The starting design was a 92-residue minibinder directed at an IrrE N-terminal-like domain-containing protein. All structures and binding effects described here were predicted by computation, and none was measured in the laboratory.

Target sequence: MMETFTTSNAMYNNDLLIYICNLIEDHHLSYILSRLEDRHFRSRYLPKQKTIIINTNWWNPPEIPFMAAHELGHYINGDKGVMYYDHTYKWQEHRAFNRNDDAFKEDQADLYGLDLIWNYASSQGYTCEDPGEFMLQFGIPERLKKVVAQKFESNNDLLF

Starting binder sequence: MKRMTYEQAKKLLSQIDIDKIAKKVDSGGPITNKDLGEIMNKVYQEMGKLFRDYSGAPIPPDQDFKNLTPEEDEAIDEFLEEVVDKARKYKQ

The predicted pose of the binder on its target:
């Protein structure tokens, strides 16, 4: 048997993933957690099957809960057709904002995912004021760095 | 590295016998989310073998689907819909 250096610390926030999966079921969706051999196989939302497929072998493990929240965002936003995690970069044409619906849908799913996790962190008593630490602890992808910074600035304004 | 059109990918994926895979994962009760995860993993391994054989270039198994084209993604999406549908009906 191969010895592992396993600790109680998961490579991703397991409590957060469980929370998101429970939300998925609360919306009458199913989820499939699969350790796919391909670490780059993107998680997907299948609207007709009311199913979210989550690759728990993703190359950036801390991001796994965010991937699940992002796919739930597609459902919440009423997106049609099969959606997969962050596919917009492959098909981006530099067009006016309203002419690239797939890029817009991916951005909106990202914002949903961030808002979901932000509210989860608040509900757990998270008090760190450093955006970078928040992103590392909750697996927020680097592409959202500016949005996270803006959220911290907005909340500071509200708190005086 | 050779990439597939939608029709080529669809034809290739049709070689995977989803019912046979579901039968091998069968735990004797209703299909659970864990069973679906195992079915999905086995399906994915078969897809990887087919795509590696088609590409004609060595691709590490953990990167078979890293740089899919939109046509390949569409074919895979439709196939995954079929996988989920068939796996859920396996014991109905």
């Amino acid at each position: 048997m191969m010895e592992t250096f396993t600790t109680s610390n998961a490579m991703y926030n397991n409590d957060l993933l469980i929370y998101i999966c429970n939300l998925i079921e609360d919306h009458h969706l199913s989820y499939i957690l699969s350790r796919l051999e391909d670490r780059h196989f993107r998680s997907r939302y299948l609207p007709k099957q009311k199913t979210i497929i989550i690759n728990t072998n993703w190359w950036n493990p801390p991001e796994i809960p965010f991937m699940a929240a992002h796919e739930l965002g597609h459902y919440i936003n009423g997106d049609k057709g099969v959606m997969y995690y962050d596919h917009t970069y492959k098909w981006q044409e530099h067009r006016a904002f309203n002419r690239n619906d797939d890029a817009f849908k991916e951005d909106q799913a990202d914002l949903y995912g961030l808002d979901l996790i932000w509210n989860y962190a608040s509900s757990q008593g998270y008090t760190c004021e450093d955006p970078g630490e928040f992103m590392l602890q909750f697996g927020i992808p680097e592409r959202l760095k500016k949005v996270v910074a803006q959220k911290f600035e907005s909340n500071n304004d509200l708190l005086f | 590295m050779k990439r597939m059109t939608y029709e080529q990918a669809k034809k290739l994926l049709s070689q995977i016998d989803i019912d046979k895979i579901a039968k091998k994962v069968d735990s004797g009760g209703p299909i659970t989310n864990k069973d679906l995860g195992e079915i999905m993993n086995k399906v994915y391994q078969e897809m990887g073998k087919l795509f590696r054989d088609y590409s004609g270039a060595p691709i590490p198994p953990d990167q078979d689907f890293k740089n899919l084209t939109p046509e390949e993604d569409e074919a895979i999406d439709e196939f995954l819909e079929e996988v989920v549908d068939k796996a859920r009906k396996y014991k109905q």

The binder met the target through helix 3, helix 4 and the loop between them. On helix 3, Leu36 and Met40 covered a strand surface formed by target Ile32, Ser34 and Ile53, while Tyr44 reached target Leu36, Asp38 and Phe41. The binder loop ran alongside the target loop from Glu37 to Phe41, held partly by backbone hydrogen bonds. On helix 4, Ile76 and Leu80 rested against target Phe41, Asp73 and Asp77 formed salt bridges with target Arg44, and the far end lay over target Gln49.

## Trial 1: R88Y

The helix 4 substitution R88Y was expected to leave affinity about where it started. Binder Arg88 had hydrogen-bonded to target Ser30, Thr51 and the backbone of Gln49, whereas tyrosine kept only the bond to Thr51. The wider network made by the arginine apparently offered little net advantage. The starting design remained the current lead.

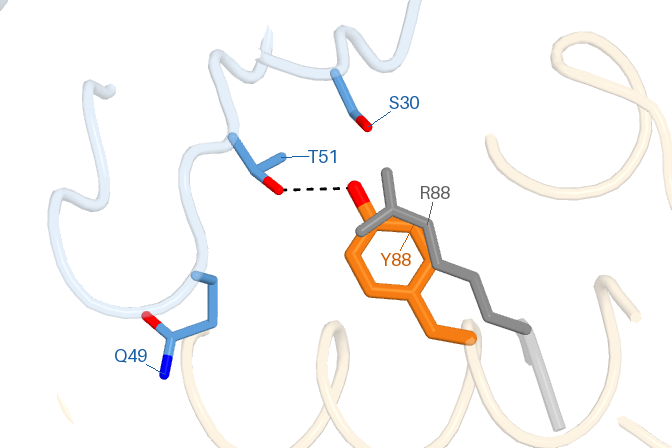
R88Y beside target Ser30, Gln49 and Thr51, with the old side chain in gray, the new one in orange and target residues in blue. Here and below, any dashes link polar atoms that lie close in one sampled model; the text follows the consensus of the predictions, so the two can differ.

## Trial 2: D64T

In the binder loop, D64T was expected to enhance affinity. Both aspartate and threonine made a backbone hydrogen bond with target Asp38. Elsewhere, binder Gln45 gained contact with target Glu37, and binder Asp62 gained a backbone hydrogen bond with target His40. Removing a negative charge near the acidic Glu37 and Asp38 of the target may have eased repulsion and let the loops settle together. The variant became the current lead.

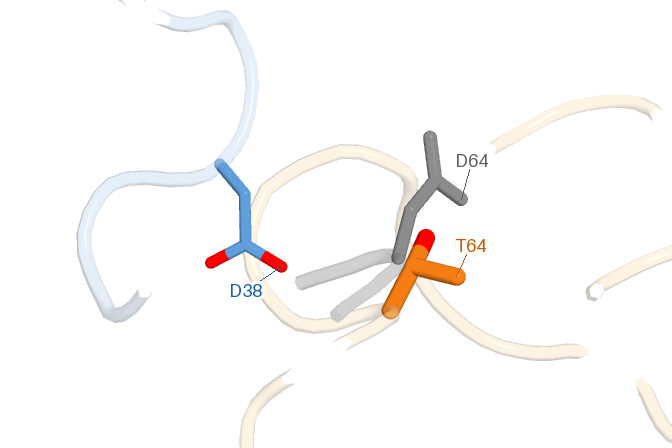
D64T next to target Asp38.

## Trial 3: R52Y

With R52Y on helix 3, predicted affinity stayed close to that of the current lead. Binder Arg52 had only grazed target Glu37, and tyrosine found no lasting partner. Binder Met47 and Gln63 gained contacts with target Phe41 and His40, respectively. Around target Ser34, binder Gly37 and Met40 lost their contacts, and Asn41 exchanged a backbone hydrogen bond for one through its side chain. These shifts may have offset one another, and the substitution was not kept.

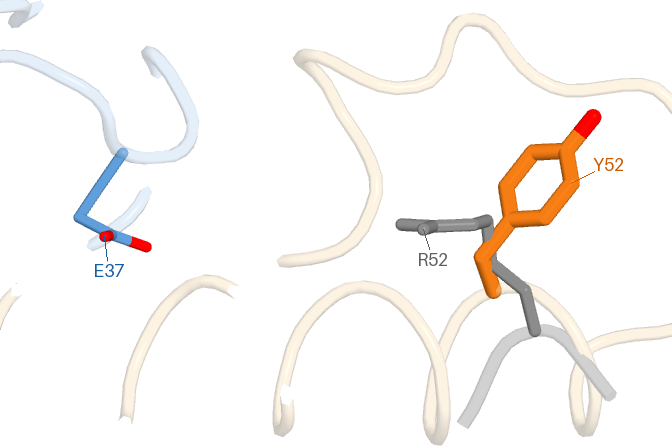
R52Y shown with target Glu37.

## Trial 4: R52K

R52K was expected to make no appreciable difference to affinity. Lysine preserved the positive charge but not the arginine's marginal contact with target Glu37. Binder Met40 and Asn41 lost interactions with target Ser34, and binder Gln45 drew away from target Glu37. Together with the tyrosine result, this suggested that position 52 contributed little to the interface. Arg52 was retained.

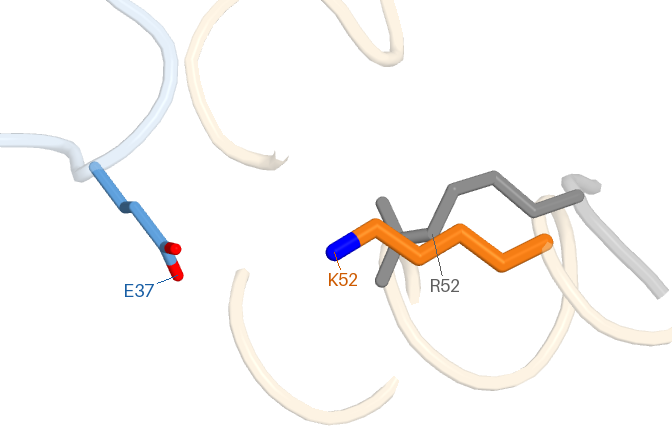
R52K in relation to target Glu37.

## Trial 5: Q63E

Predicted affinity held steady with the loop substitution Q63E. Glutamine and glutamate both made only glancing contact with target Asp38 and His40. An extra negative charge near an acidic loop can be costly, but this side chain was probably too loosely engaged for its charge to matter. The current lead was unchanged.

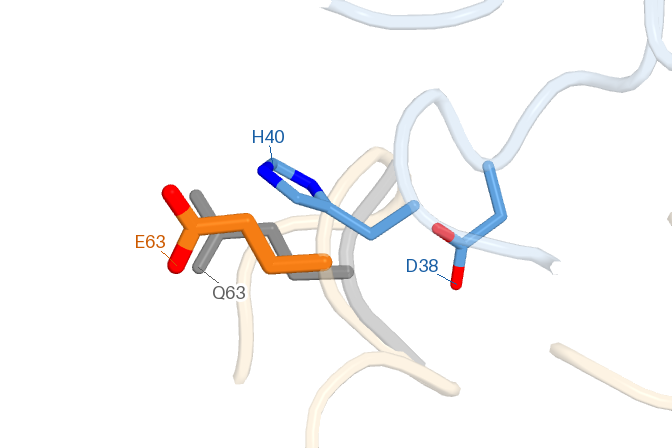
Q63E near target Asp38 and His40.

## Trial 6: N41E

N41E, on helix 3, was expected to enhance affinity over the current lead. Binder Asn41 had made a backbone hydrogen bond with target Ser34. Glutamate instead lay against target Ser34 and Arg35 and hydrogen-bonded to the Arg35 backbone, although binder Met40 lost contact with target Ile32.

The longer side chain plausibly brought a good hydrogen-bond acceptor within reach of the target backbone. Its negative charge may also have suited the nearby arginine, though no salt bridge was modelled. N41E was carried forward with D64T.

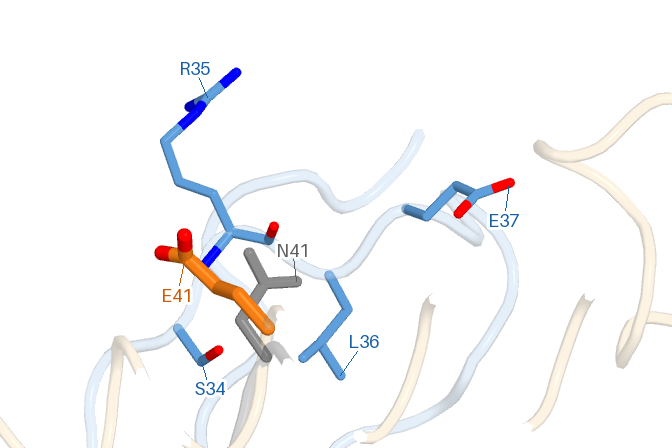
N41E alongside target Ser34, Arg35, Leu36 and Glu37.

## Trial 7: D62T

For D62T in the loop, the prediction was essentially unchanged affinity. Threonine preserved the main-chain hydrogen bond between binder position 62 and target Arg39, but gave up the aspartate's packing against that residue and its backbone hydrogen bond with target His40. Binder Leu80 gained contact with target Leu46, while a salt bridge that binder Arg52 made with target Glu37 in the current lead disappeared. The backbone pairing, which either residue could supply, may have been the main contribution here. Asp62 stayed.

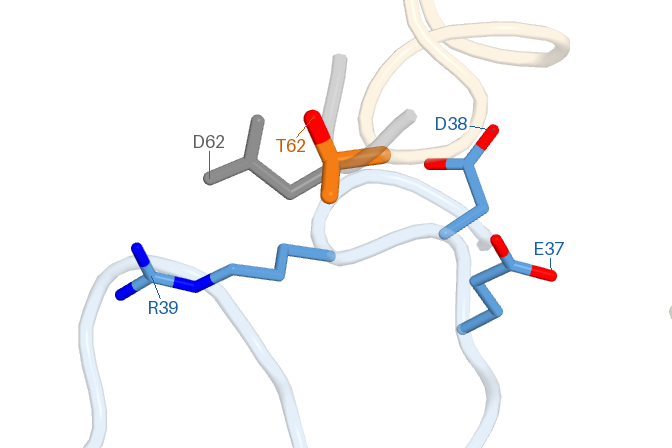
D62T beside target Glu37, Asp38 and Arg39.

## Trial 8: Q45K

Q45K on helix 3 was expected neither to enhance nor to reduce affinity. Lysine leaned against target Glu37 as glutamine had. Although the charges were now complementary, no salt bridge appeared, which may explain the lack of benefit. The substitution was set aside.

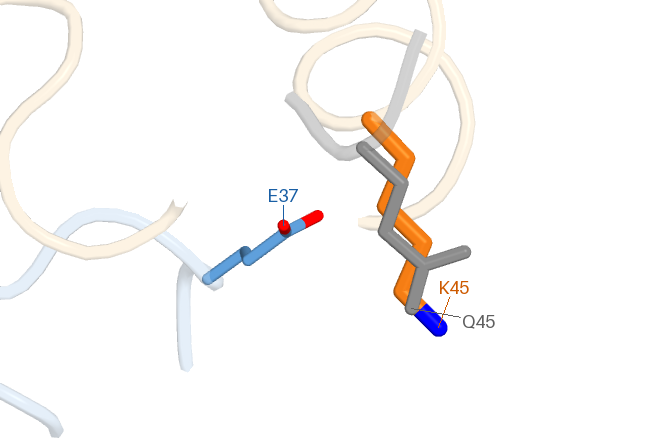
Q45K next to target Glu37.

## Trial 9: P61N

The loop variant P61N roughly matched the current lead in predicted affinity. Both proline and asparagine contacted target Glu37. Proline restricts the backbone, whereas asparagine is more flexible and polar, so the result suggested that this contact did not depend on the rigid ring. The current lead kept Pro61.

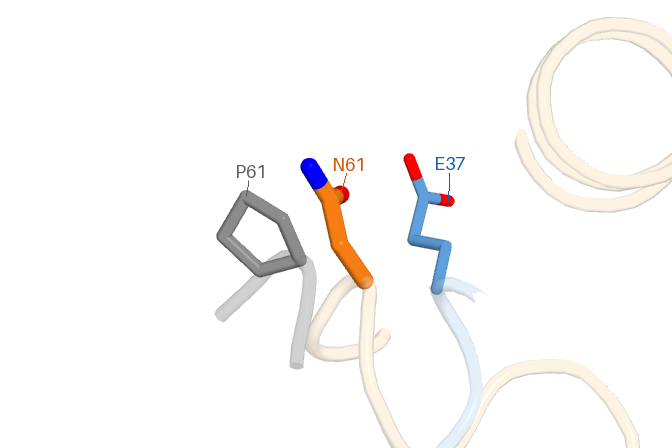
P61N shown with target Glu37.

## Trial 10: M40F

Little change in affinity was expected from M40F on helix 3. In the current lead, binder Met40 rested against target Ser34. Phenylalanine spread further, over the hydrophobic target residues Ile32, Leu36, Phe41 and Ile53, and binder Asn33 gained interactions with target Glu25, Ser30 and Tyr31.

However, binder Gly37 lost its backbone hydrogen bond with target Ser34, and binder Glu41 lost both its packing and its hydrogen bond with target Arg35. The ring may have covered the hydrophobic patch at the cost of displacing neighbouring polar contacts. It was not carried forward.

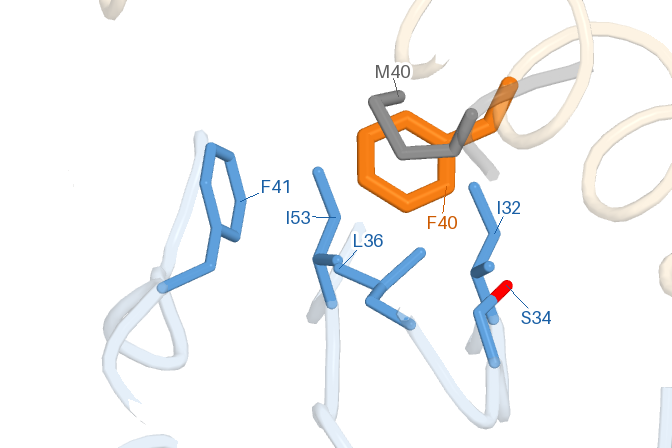
M40F among target Ile32, Ser34, Leu36, Phe41 and Ile53.

## Trial 11: Q63H

Q63H had no clear effect on predicted affinity. Binder Gln63 lay against target His40 in the current lead, while histidine only brushed that residue and target Asp38. Binder Pro70 gained contact with target His94, and binder Phe65 lost contact with target Phe41. As with glutamate, the identity of this loop side chain seemed to matter little, and Gln63 remained.

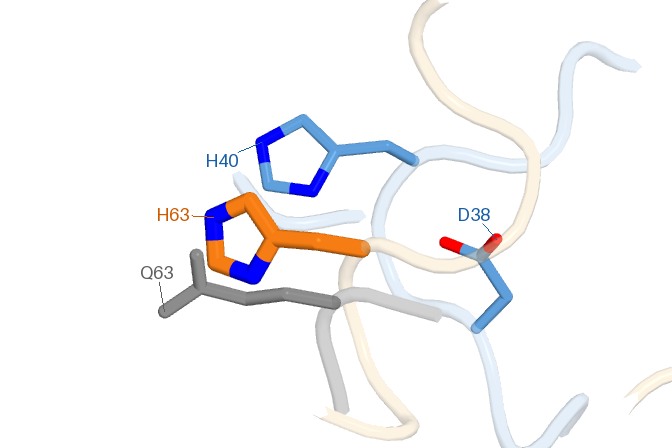
Q63H near target Asp38 and His40.

## Trial 12: Y44T

On helix 3, Y44T was expected to enhance affinity. Threonine contacted target Leu36 and Phe41, just as the much larger tyrosine had in the current lead. The contact changes lay elsewhere: binder Met47 reached target Phe41, binder Leu80 reached target Leu46, and binder Arg52 lost its salt bridge with target Glu37.

One interpretation is that threonine's methyl group maintained local packing while removal of the ring let both helices fit the hydrophobic surface better. Each new contact had also appeared in an earlier trial without a predicted benefit, so neither alone clearly explained the result. Y44T joined D64T and N41E in the current lead.

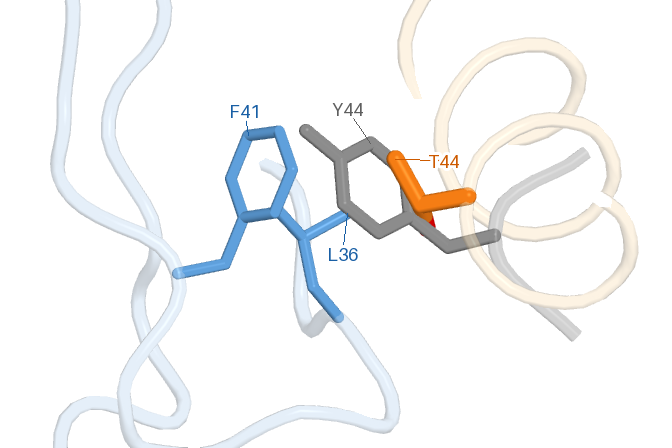
Y44T against target Leu36 and Phe41.

## Trial 13: F65V

The loop substitution F65V was expected to preserve affinity without enhancing it. Like phenylalanine, valine made a backbone hydrogen bond with target Asp38 and sat against target Asp38 and Phe41, suggesting that an aromatic ring was dispensable. Binder Leu80 gained contact with target Ile53. Binder Met40 and Glu74 parted from target Leu36 and Val82, respectively, and binder Glu41 lost its bond to the target Arg35 backbone. Phe65 was retained.

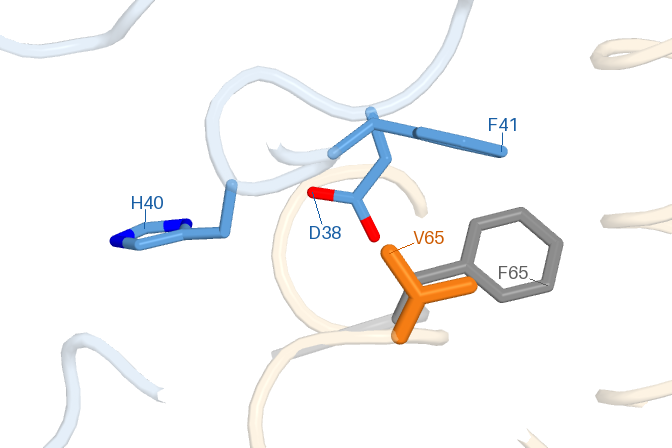
F65V with target Asp38, His40 and Phe41, the old binder superimposed on the new pose.

## Trial 14: T64H

With T64H, expected affinity was about the same as for the current lead. Histidine maintained the backbone hydrogen bond with target Asp38. Binder Glu41 traded its bond to the target Arg35 backbone for a backbone hydrogen bond with target Ser34, and binder Thr44 gained a bond to the target Glu37 backbone. Binder Met40 and Pro61 lost contact with target Leu36 and Glu37, respectively. The exchanges appeared to balance, and Thr64 stayed.

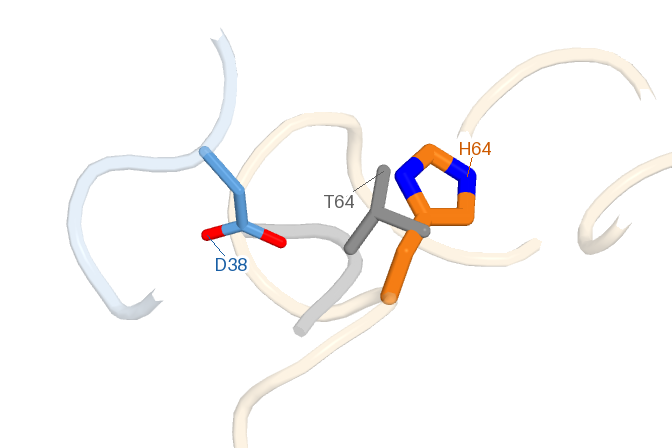
T64H next to target Asp38.

## Trial 15: T64Y

T64Y left predicted affinity largely unaltered. Tyrosine kept the backbone hydrogen bond with target Asp38 and produced the same surrounding gains and losses as histidine. That threonine, histidine and tyrosine fared alike despite their different shapes suggested that removing the aspartate's charge had mattered more than any particular fit. The current lead was retained.

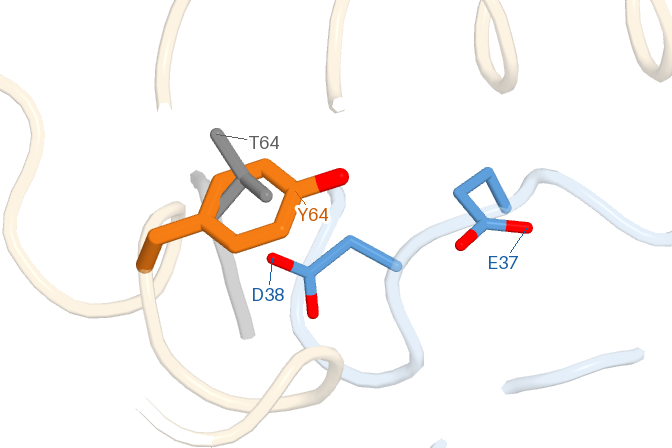
T64Y beside target Glu37 and Asp38.

## Trial 16: Q45M

No meaningful shift in affinity was expected for Q45M. Methionine lay against target Glu37, as glutamine and lysine had. Polar, charged and nonpolar side chains thus behaved similarly, probably because the contact relied on the aliphatic stem they share. The substitution was not adopted.

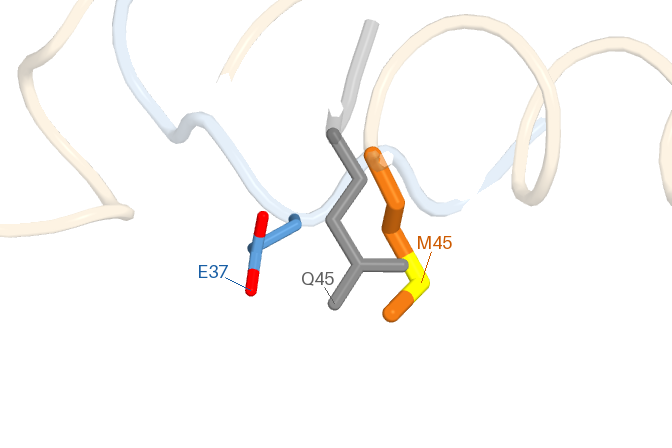
Q45M shown with target Glu37.

## Final design and target preferences

The best design of the series was N41E+Y44T+D64T. Together, these substitutions were expected to enhance affinity greatly over the starting design, and the interface was modelled with confidence.

Final binder sequence: MKRMTYEQAKKLLSQIDIDKIAKKVDSGGPITNKDLGEIMEKVTQEMGKLFRDYSGAPIPPDQTFKNLTPEEDEAIDEFLEEVVDKARKYKQ

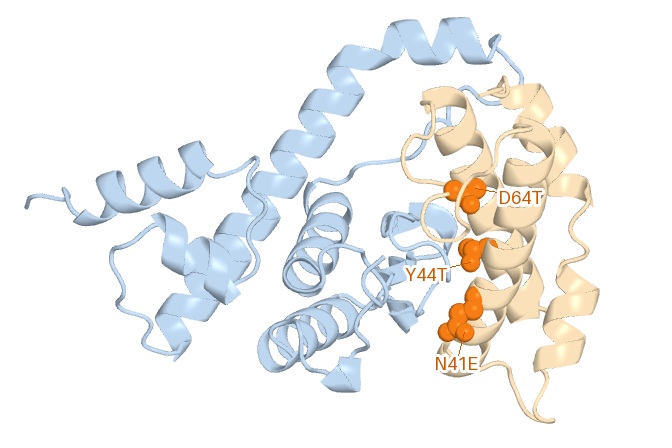
The whole final complex, with the target in pale blue, the binder in pale orange and side chains that differ from the start as orange spheres.

The predictions favored a hydrophobic centre around target Phe41, supplied by binder Thr44, Met47, Phe65, Ile76 and Leu80, with binder Leu36 and Met40 extending the cover to target Ile32 and Ile53. Compact threonine was preferred to tyrosine at binder position 44, while either phenylalanine or valine served at 65. At binder position 41, the preferred residue was a glutamate able to reach the backbone of target Arg35.

Polar contacts surrounded this centre. Binder positions 62, 64 and 65 held the target loop from Asp38 to His40 through backbone hydrogen bonds, with non-acidic residues of varied size favored at 64. On helix 4, Glu71 paired with target Arg95, Asp73 with target Arg42 and Arg44, and Asp77 with target Arg44, although these acidic positions were never varied. Binder Asp85 and Arg88 added hydrogen bonds around target Gln49 and Thr51.

The predictions argued against aspartate at binder position 64, beside the target's acidic loop, and against bulky tyrosine at 44. They showed no advantage for a ring at 40 that came with the loss of nearby hydrogen bonds, or for the substitutions tried at 45, 52, 61, 62, 63 and 88. Overall, they favored compact packing around target Phe41, preserved backbone pairing along the loop, and acidic side chains facing the target's arginines.